Side-chain changes in a minibinder against a DUF1878 family protein

The target is a DUF1878 family protein, or possibly one domain of it.

Target sequence: MVNTLESLTEPLIRIRLELLYTELLECHPEYNQLSAETDQYFKTLRDALPDQLQHTVFLYEDAQFSLQSILERSIYIQGFKDALQLFSELQNSSI

Starting binder sequence: MSNEELVEELNKLADEIIKKIMKKDKNISVYEVLSLSGQLAGLIFAAKDNKELLEKMIKFFKDFLKQ

Co-folded model of the target and the binder:
């Protein structure tokens, strides 16, 4: 059941994430500024680290991206599940 | 319209609702938007086999967008 729900929602989640980030880029200039500043701060820190740590930094950045993707999808799916639960409860109340 | 066509229309209206909320609330968090987007998708999915309910939801979503 859970794997079926993930398969059912995955195409819609992709579209919804694209909508979200497009709207942020177009209509939220503070987000754009903070995103650019964060990227620059990270680059400065990365460039100051010794060569022996560069692979570890890469793994850290890759892991952070993966964690963010998992969290985004989990939040969306949880909202979806909450709506199904609420709908079921309202139908059972017979109001 | 078929139930599938009504569901497709509702998902388009849900996208417009999300855009309206994000434009109106410049401080809304990404997580709140994602949760709301999931909730709207879940409501539409729950109603997918009930044409009368789908038609009522279309009216409700359109009325929200007029405000």

All structures here are computed, so every effect on binding is a prediction rather than a measurement.

Trial 1 changes binder alanine 41 to tyrosine, and predicted binding is greatly reduced relative to the starting design, the initial reference. Ala41, in the binder's second helix, lies against target Phe80. The variant cannot be placed reliably on the target, so the large ring may not fit in this setting. The change is dropped.

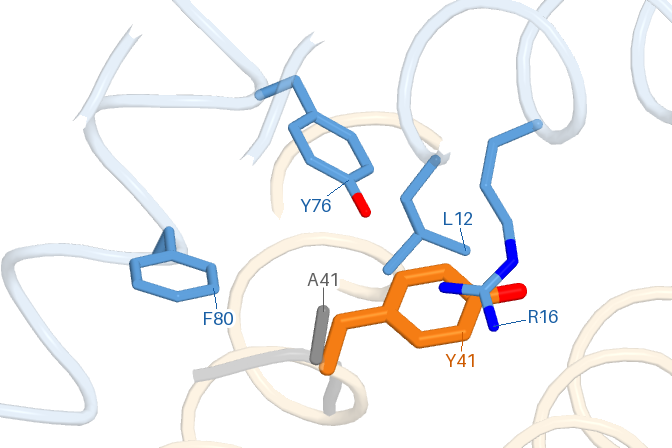
Alanine 41 to tyrosine, overlaid on the reference pose near target Leu12, Arg16, Tyr76 and Phe80, with the old side chain gray, the new one orange and target residues blue. Dashes in these pictures mark polar contacts in a single prediction; the text counts only contacts that most of the models share.

Trial 2 changes serine 37 to aspartate, also in the second helix, and predicted binding is essentially unchanged. Ser37 touches target Tyr76, while aspartate also reaches Leu20 and forms a salt bridge with Arg16. In the binder's first helix, however, Asn11 loses its hydrogen bond to Arg16, and Asp15 and Ile18 leave target Leu19. Gains and losses may cancel, and the reference stands.

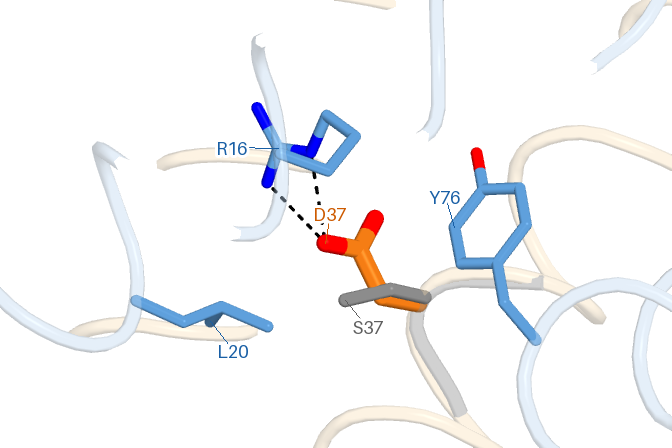
Serine 37 to aspartate, with target Arg16, Leu20 and Tyr76.

In trial 3, alanine 41 to glutamate gives a far poorer predicted binder, which is discarded. No dependable binding arrangement emerges. A carboxylate may be costly to bury where alanine meets the nonpolar ring of target Phe80.

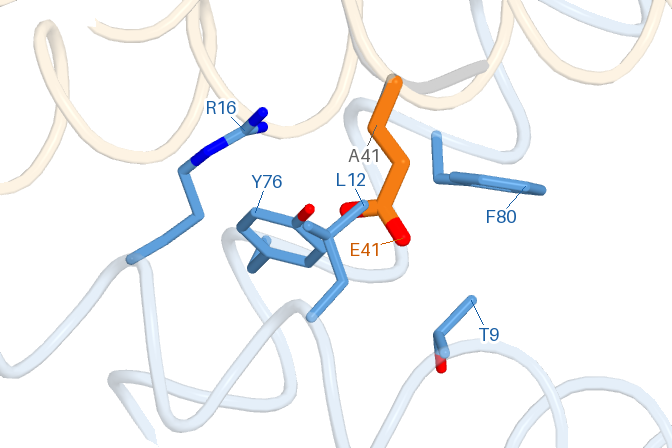
Alanine 41 to glutamate, overlaid on the reference pose near target Thr9, Leu12, Arg16, Tyr76 and Phe80.

Trial 4, leucine 34 to tryptophan, scores far below the reference and is not kept. From the second helix, Leu34 fits among target Leu20, Glu72 and Ile75. The variant's position on the target is uncertain, plausibly because the indole is too bulky for that space.

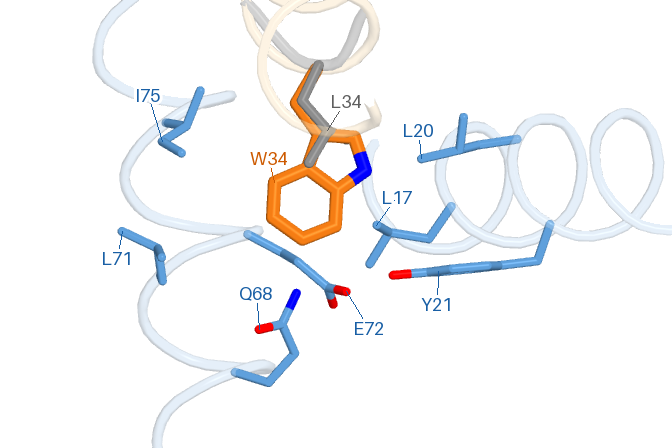
Leucine 34 to tryptophan, overlaid on the reference pose near target Leu17, Leu20, Tyr21, Glu72 and Ile75.

Trial 5 combines glycine 38 to threonine with glutamine 39 to methionine, a pair expected to reduce affinity sharply. In the reference, Gly38 makes a backbone hydrogen bond with target Phe80, and Gln39 rests against target Gly79. The variant yields no trustworthy complex. So close an approach may leave no room for threonine, but the effects cannot be separated, and both changes are dropped.

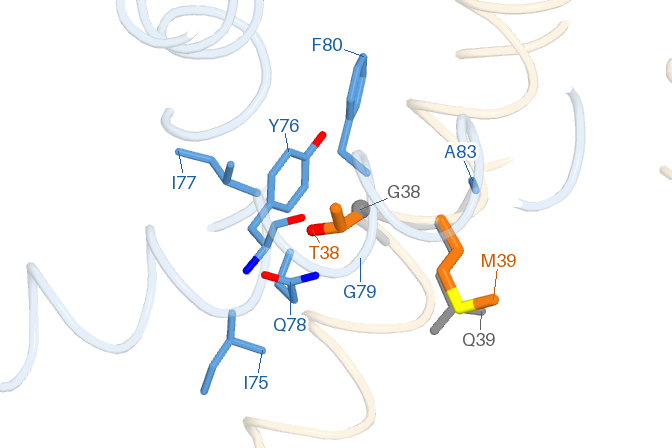
Glycine 38 to threonine and glutamine 39 to methionine, overlaid on the reference pose near target Tyr76, Gly79, Phe80 and Ala83.

Trial 6 pairs valine 30 to phenylalanine with phenylalanine 45 to tyrosine, and predicted binding is improved. Both lie in the second helix. Val30 reaches only target Leu20, whereas phenylalanine extends to Tyr21 and Leu24 as well. Tyr45 keeps target Phe80 but loses Leu8. Elsewhere, binder Leu34 gains target Tyr76, and binder Ile18 leaves target Leu19. Wider hydrophobic coverage at position 30 is a plausible cause, though neither change is tested alone. This variant becomes the reference.

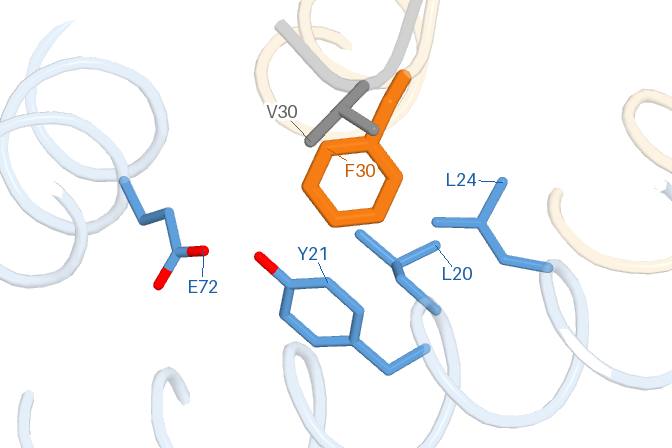
Valine 30 to phenylalanine, with target Leu20, Tyr21, Leu24 and Glu72.

Trial 7 applies leucine 34 to tryptophan to the new reference and gives a much poorer predicted binder. Here Leu34 is surrounded by target Leu17, Leu20, Glu72, Ile75 and Tyr76. Tryptophan again leaves the binding mode unresolved, consistent with an enclosed site, and leucine stays.

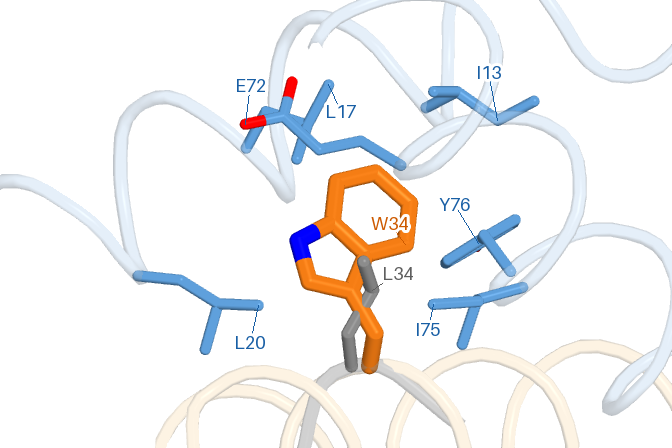
Leucine 34 to tryptophan, overlaid on the reference pose near target Leu17, Leu20, Glu72, Ile75 and Tyr76.

In trial 8, glutamine 39 to serine is expected to reduce affinity. Serine trades glutamine's packing against target Gly79 for a hydrogen bond to that residue's backbone. Glycine leaves an open patch on the target helix, which the longer side chain may cover better. Glutamine is retained.

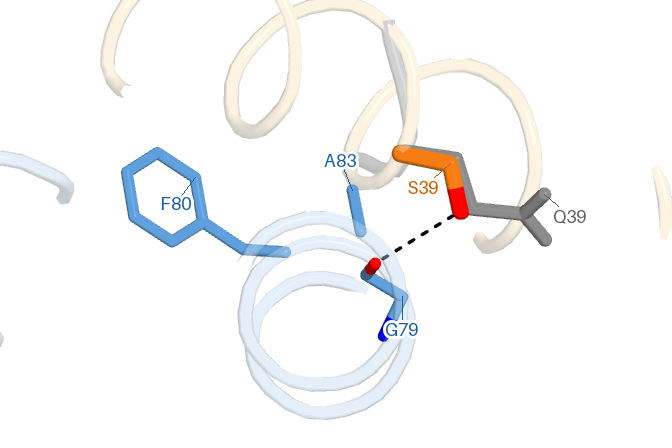
Glutamine 39 to serine, with target Gly79, Phe80 and Ala83.

Trial 9 returns to serine 37 to aspartate, and the variant scores above the reference. Aspartate keeps serine's contact with target Tyr76, adds a hydrogen bond to it, touches Leu20 and forms a salt bridge with Arg16. Binder Asn11 gives up its hydrogen bonding to Arg16, and binder Asp15 leaves target Leu19. The bond to Tyr76, absent in trial 2, may explain why the same change helps in a design carrying Phe30 and Tyr45. Asp37 joins the reference.

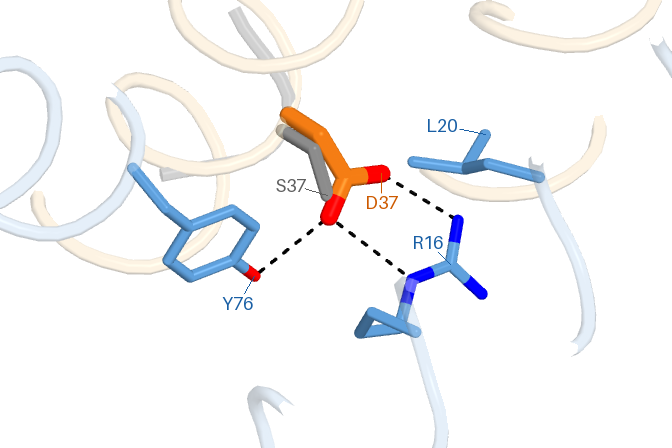
Serine 37 to aspartate, with target Arg16, Leu20 and Tyr76.

With leucine 34 to phenylalanine in trial 10, predicted binding is reduced. The ring keeps target Leu17 and Glu72 and gains Leu20 and Tyr21, but loses Tyr76. Binder Phe30 shifts from target Leu20 toward target Leu25 and Tyr31, while binder Val33 gains target Leu24. The ring seems to displace its neighbors, which fits the poor tolerance of tryptophan here. Leu34 remains.

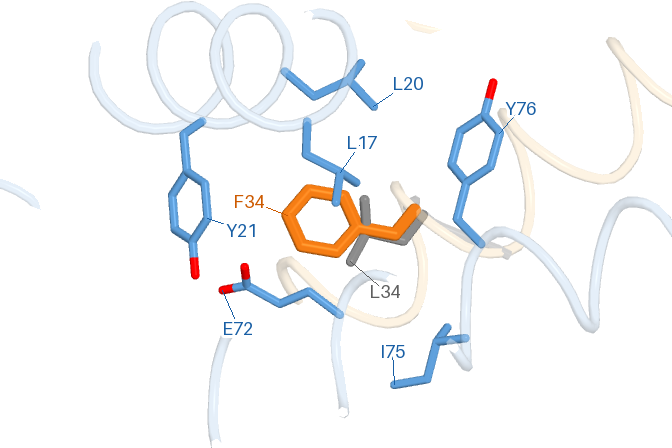
Leucine 34 to phenylalanine, with target Leu17, Leu20, Tyr21, Glu72, Ile75 and Tyr76.

Trial 11, aspartate 37 to glutamate, is expected to reduce affinity greatly and is rejected. The salt bridge with target Arg16 survives, but the hydrogen bond to Tyr76 and the contact with Leu20 disappear, with binder Leu34 now touching Leu20. Charge alone appears insufficient, since one extra methylene probably keeps the carboxylate from serving both polar partners.

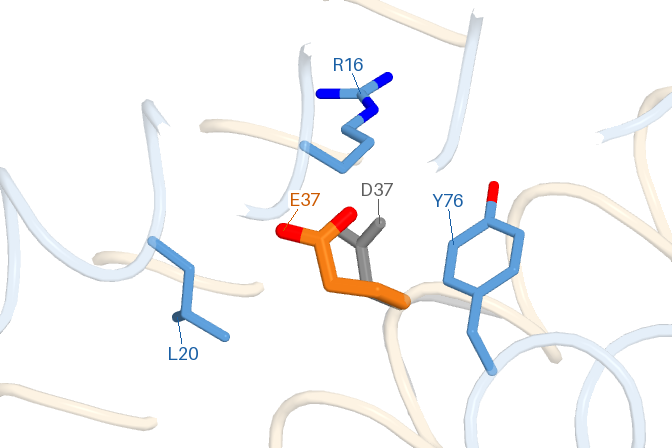
Aspartate 37 to glutamate, with target Arg16, Leu20 and Tyr76.

Trial 12 changes valine 33 to tyrosine in the second helix and produces a poorer predicted binder. Valine only grazes target Leu20, and tyrosine merely brushes Leu20 and His28. Binder Met22 meanwhile moves from target Leu24 to Cys27. The ring apparently adds bulk without finding a surface to settle on, and valine is kept.

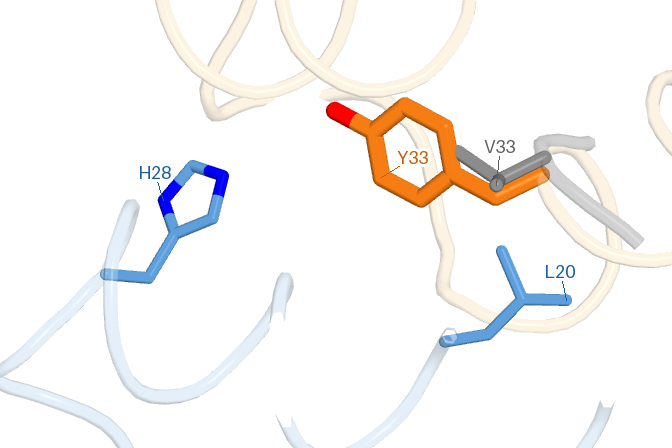
Valine 33 to tyrosine, with target Leu20 and His28.

Trial 13 combines serine 35 to aspartate with alanine 46 to leucine and scores far below the reference. Ser35 has only marginal contact with target Ile75 and Gly79, and aspartate brings a negative charge close to target Asp82. Leu46 adds target Leu84 to alanine's contact with Phe87, but Leu53 in the binder's third helix loses Phe87. Repulsion, crowding or both could be responsible, and neither change is adopted.

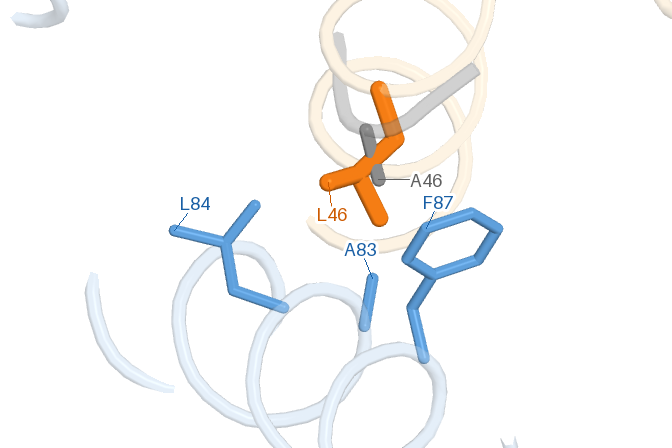
Alanine 46 to leucine, with target Ala83, Leu84 and Phe87.

In trial 14, tyrosine 45 to valine reduces predicted binding, so tyrosine stays. Both side chains touch target Phe80, and the contacts alone do not explain the difference. Valine may cover that ring less well, and it is generally less suited to a helix.

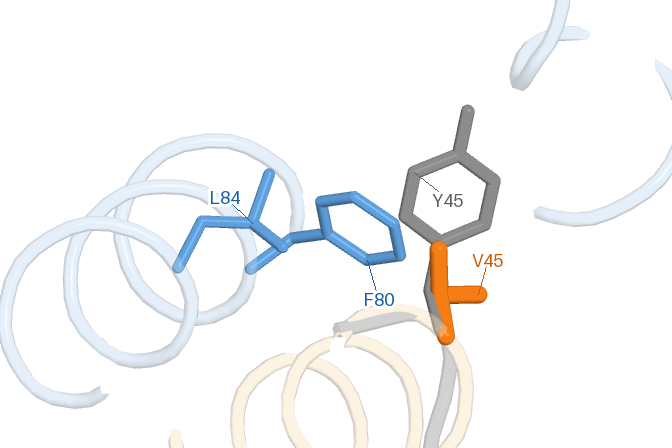
Tyrosine 45 to valine, with target Phe80 and Leu84.

Trial 15 makes two changes, phenylalanine 30 to tryptophan and aspartate 37 to asparagine, and the result is a far poorer predicted binder. Trp30 keeps target Leu20, Tyr21 and Leu24 and adds a hydrogen bond to Glu72. Asn37 still touches target Leu20 and hydrogen bonds to Arg16 and Tyr76, and binder Asn11 regains a bond to Arg16, but the salt bridge from position 37 is gone. Losing that charge is a plausible cause, although the larger ring may contribute. Both changes are dropped.

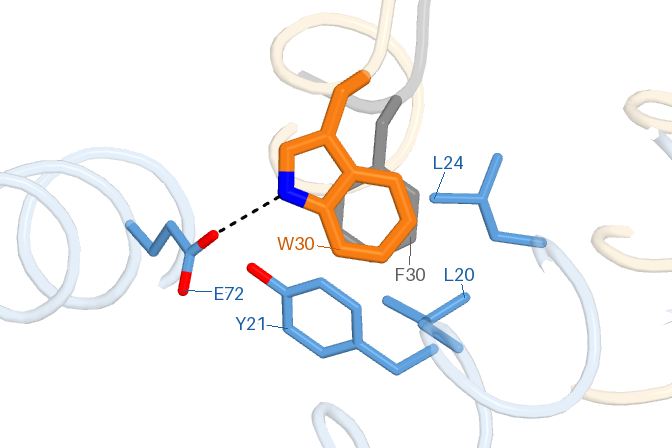
Phenylalanine 30 to tryptophan, with target Leu20, Tyr21, Leu24 and Glu72.

Trial 16 revisits alanine 41 to tyrosine, which is now expected to enhance affinity and is kept. In place of alanine's contact with target Phe80, tyrosine lies against Leu12 and Arg16 and hydrogen bonds to Arg16. Binder Asp15 also comes to rest against Arg16. Unlike in trial 1, Phe30, Asp37 and Tyr45 are present. Asp37 may hold the arginine where the ring can meet it, but no variant isolates that effect.

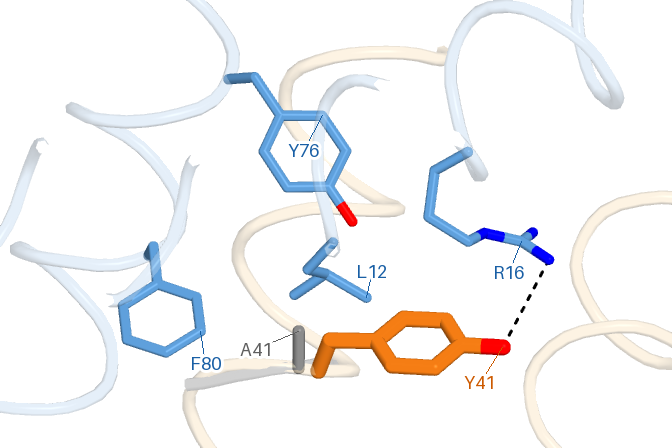
Alanine 41 to tyrosine, with target Leu12, Arg16, Tyr76 and Phe80.

The best design overall carries Phe30, Asp37, Tyr41 and Tyr45. It is a far better predicted binder than the starting design, and its interface is modeled with confidence.

Final binder sequence: MSNEELVEELNKLADEIIKKIMKKDKNISFYEVLSLDGQLYGLIYAAKDNKELLEKMIKFFKDFLKQ

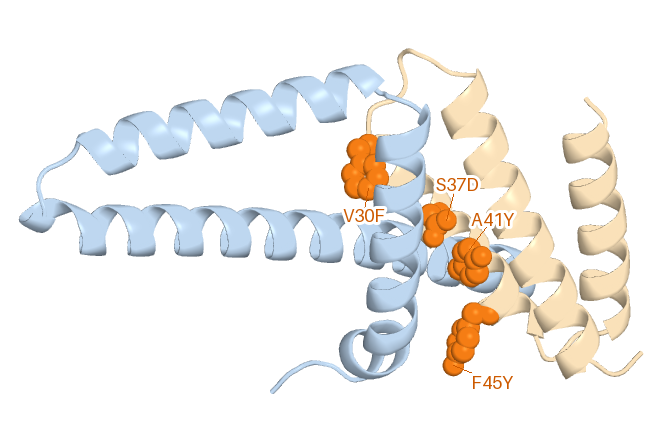
The final complex, with the target pale blue, the binder pale orange and side chains that differ from the start as orange spheres.

The predictions favor a binder whose second helix covers the target's hydrophobic helical surface while engaging target Arg16. Binder position 37 is best served by aspartate, which is both charged and short enough to link target Arg16 and Tyr76. Tyrosine at position 41 adds packing and a hydrogen bond around the same arginine, but is favored only with the other retained changes present.

The favored nonpolar contacts come from phenylalanine at binder position 30 against target Leu20, Tyr21 and Leu24, leucine at 34 among target Leu17, Glu72 and Tyr76, and an aromatic ring at 45 against target Phe80. Glutamine is preferred to serine at 39, over target Gly79. The predictions argue against aromatic rings at 34, tyrosine at 33, glutamate at 37 or 41, and valine at 45. Threonine 38 with methionine 39, aspartate 35 with leucine 46, and tryptophan 30 with asparagine 37 are disfavored as pairs, with their individual effects unresolved.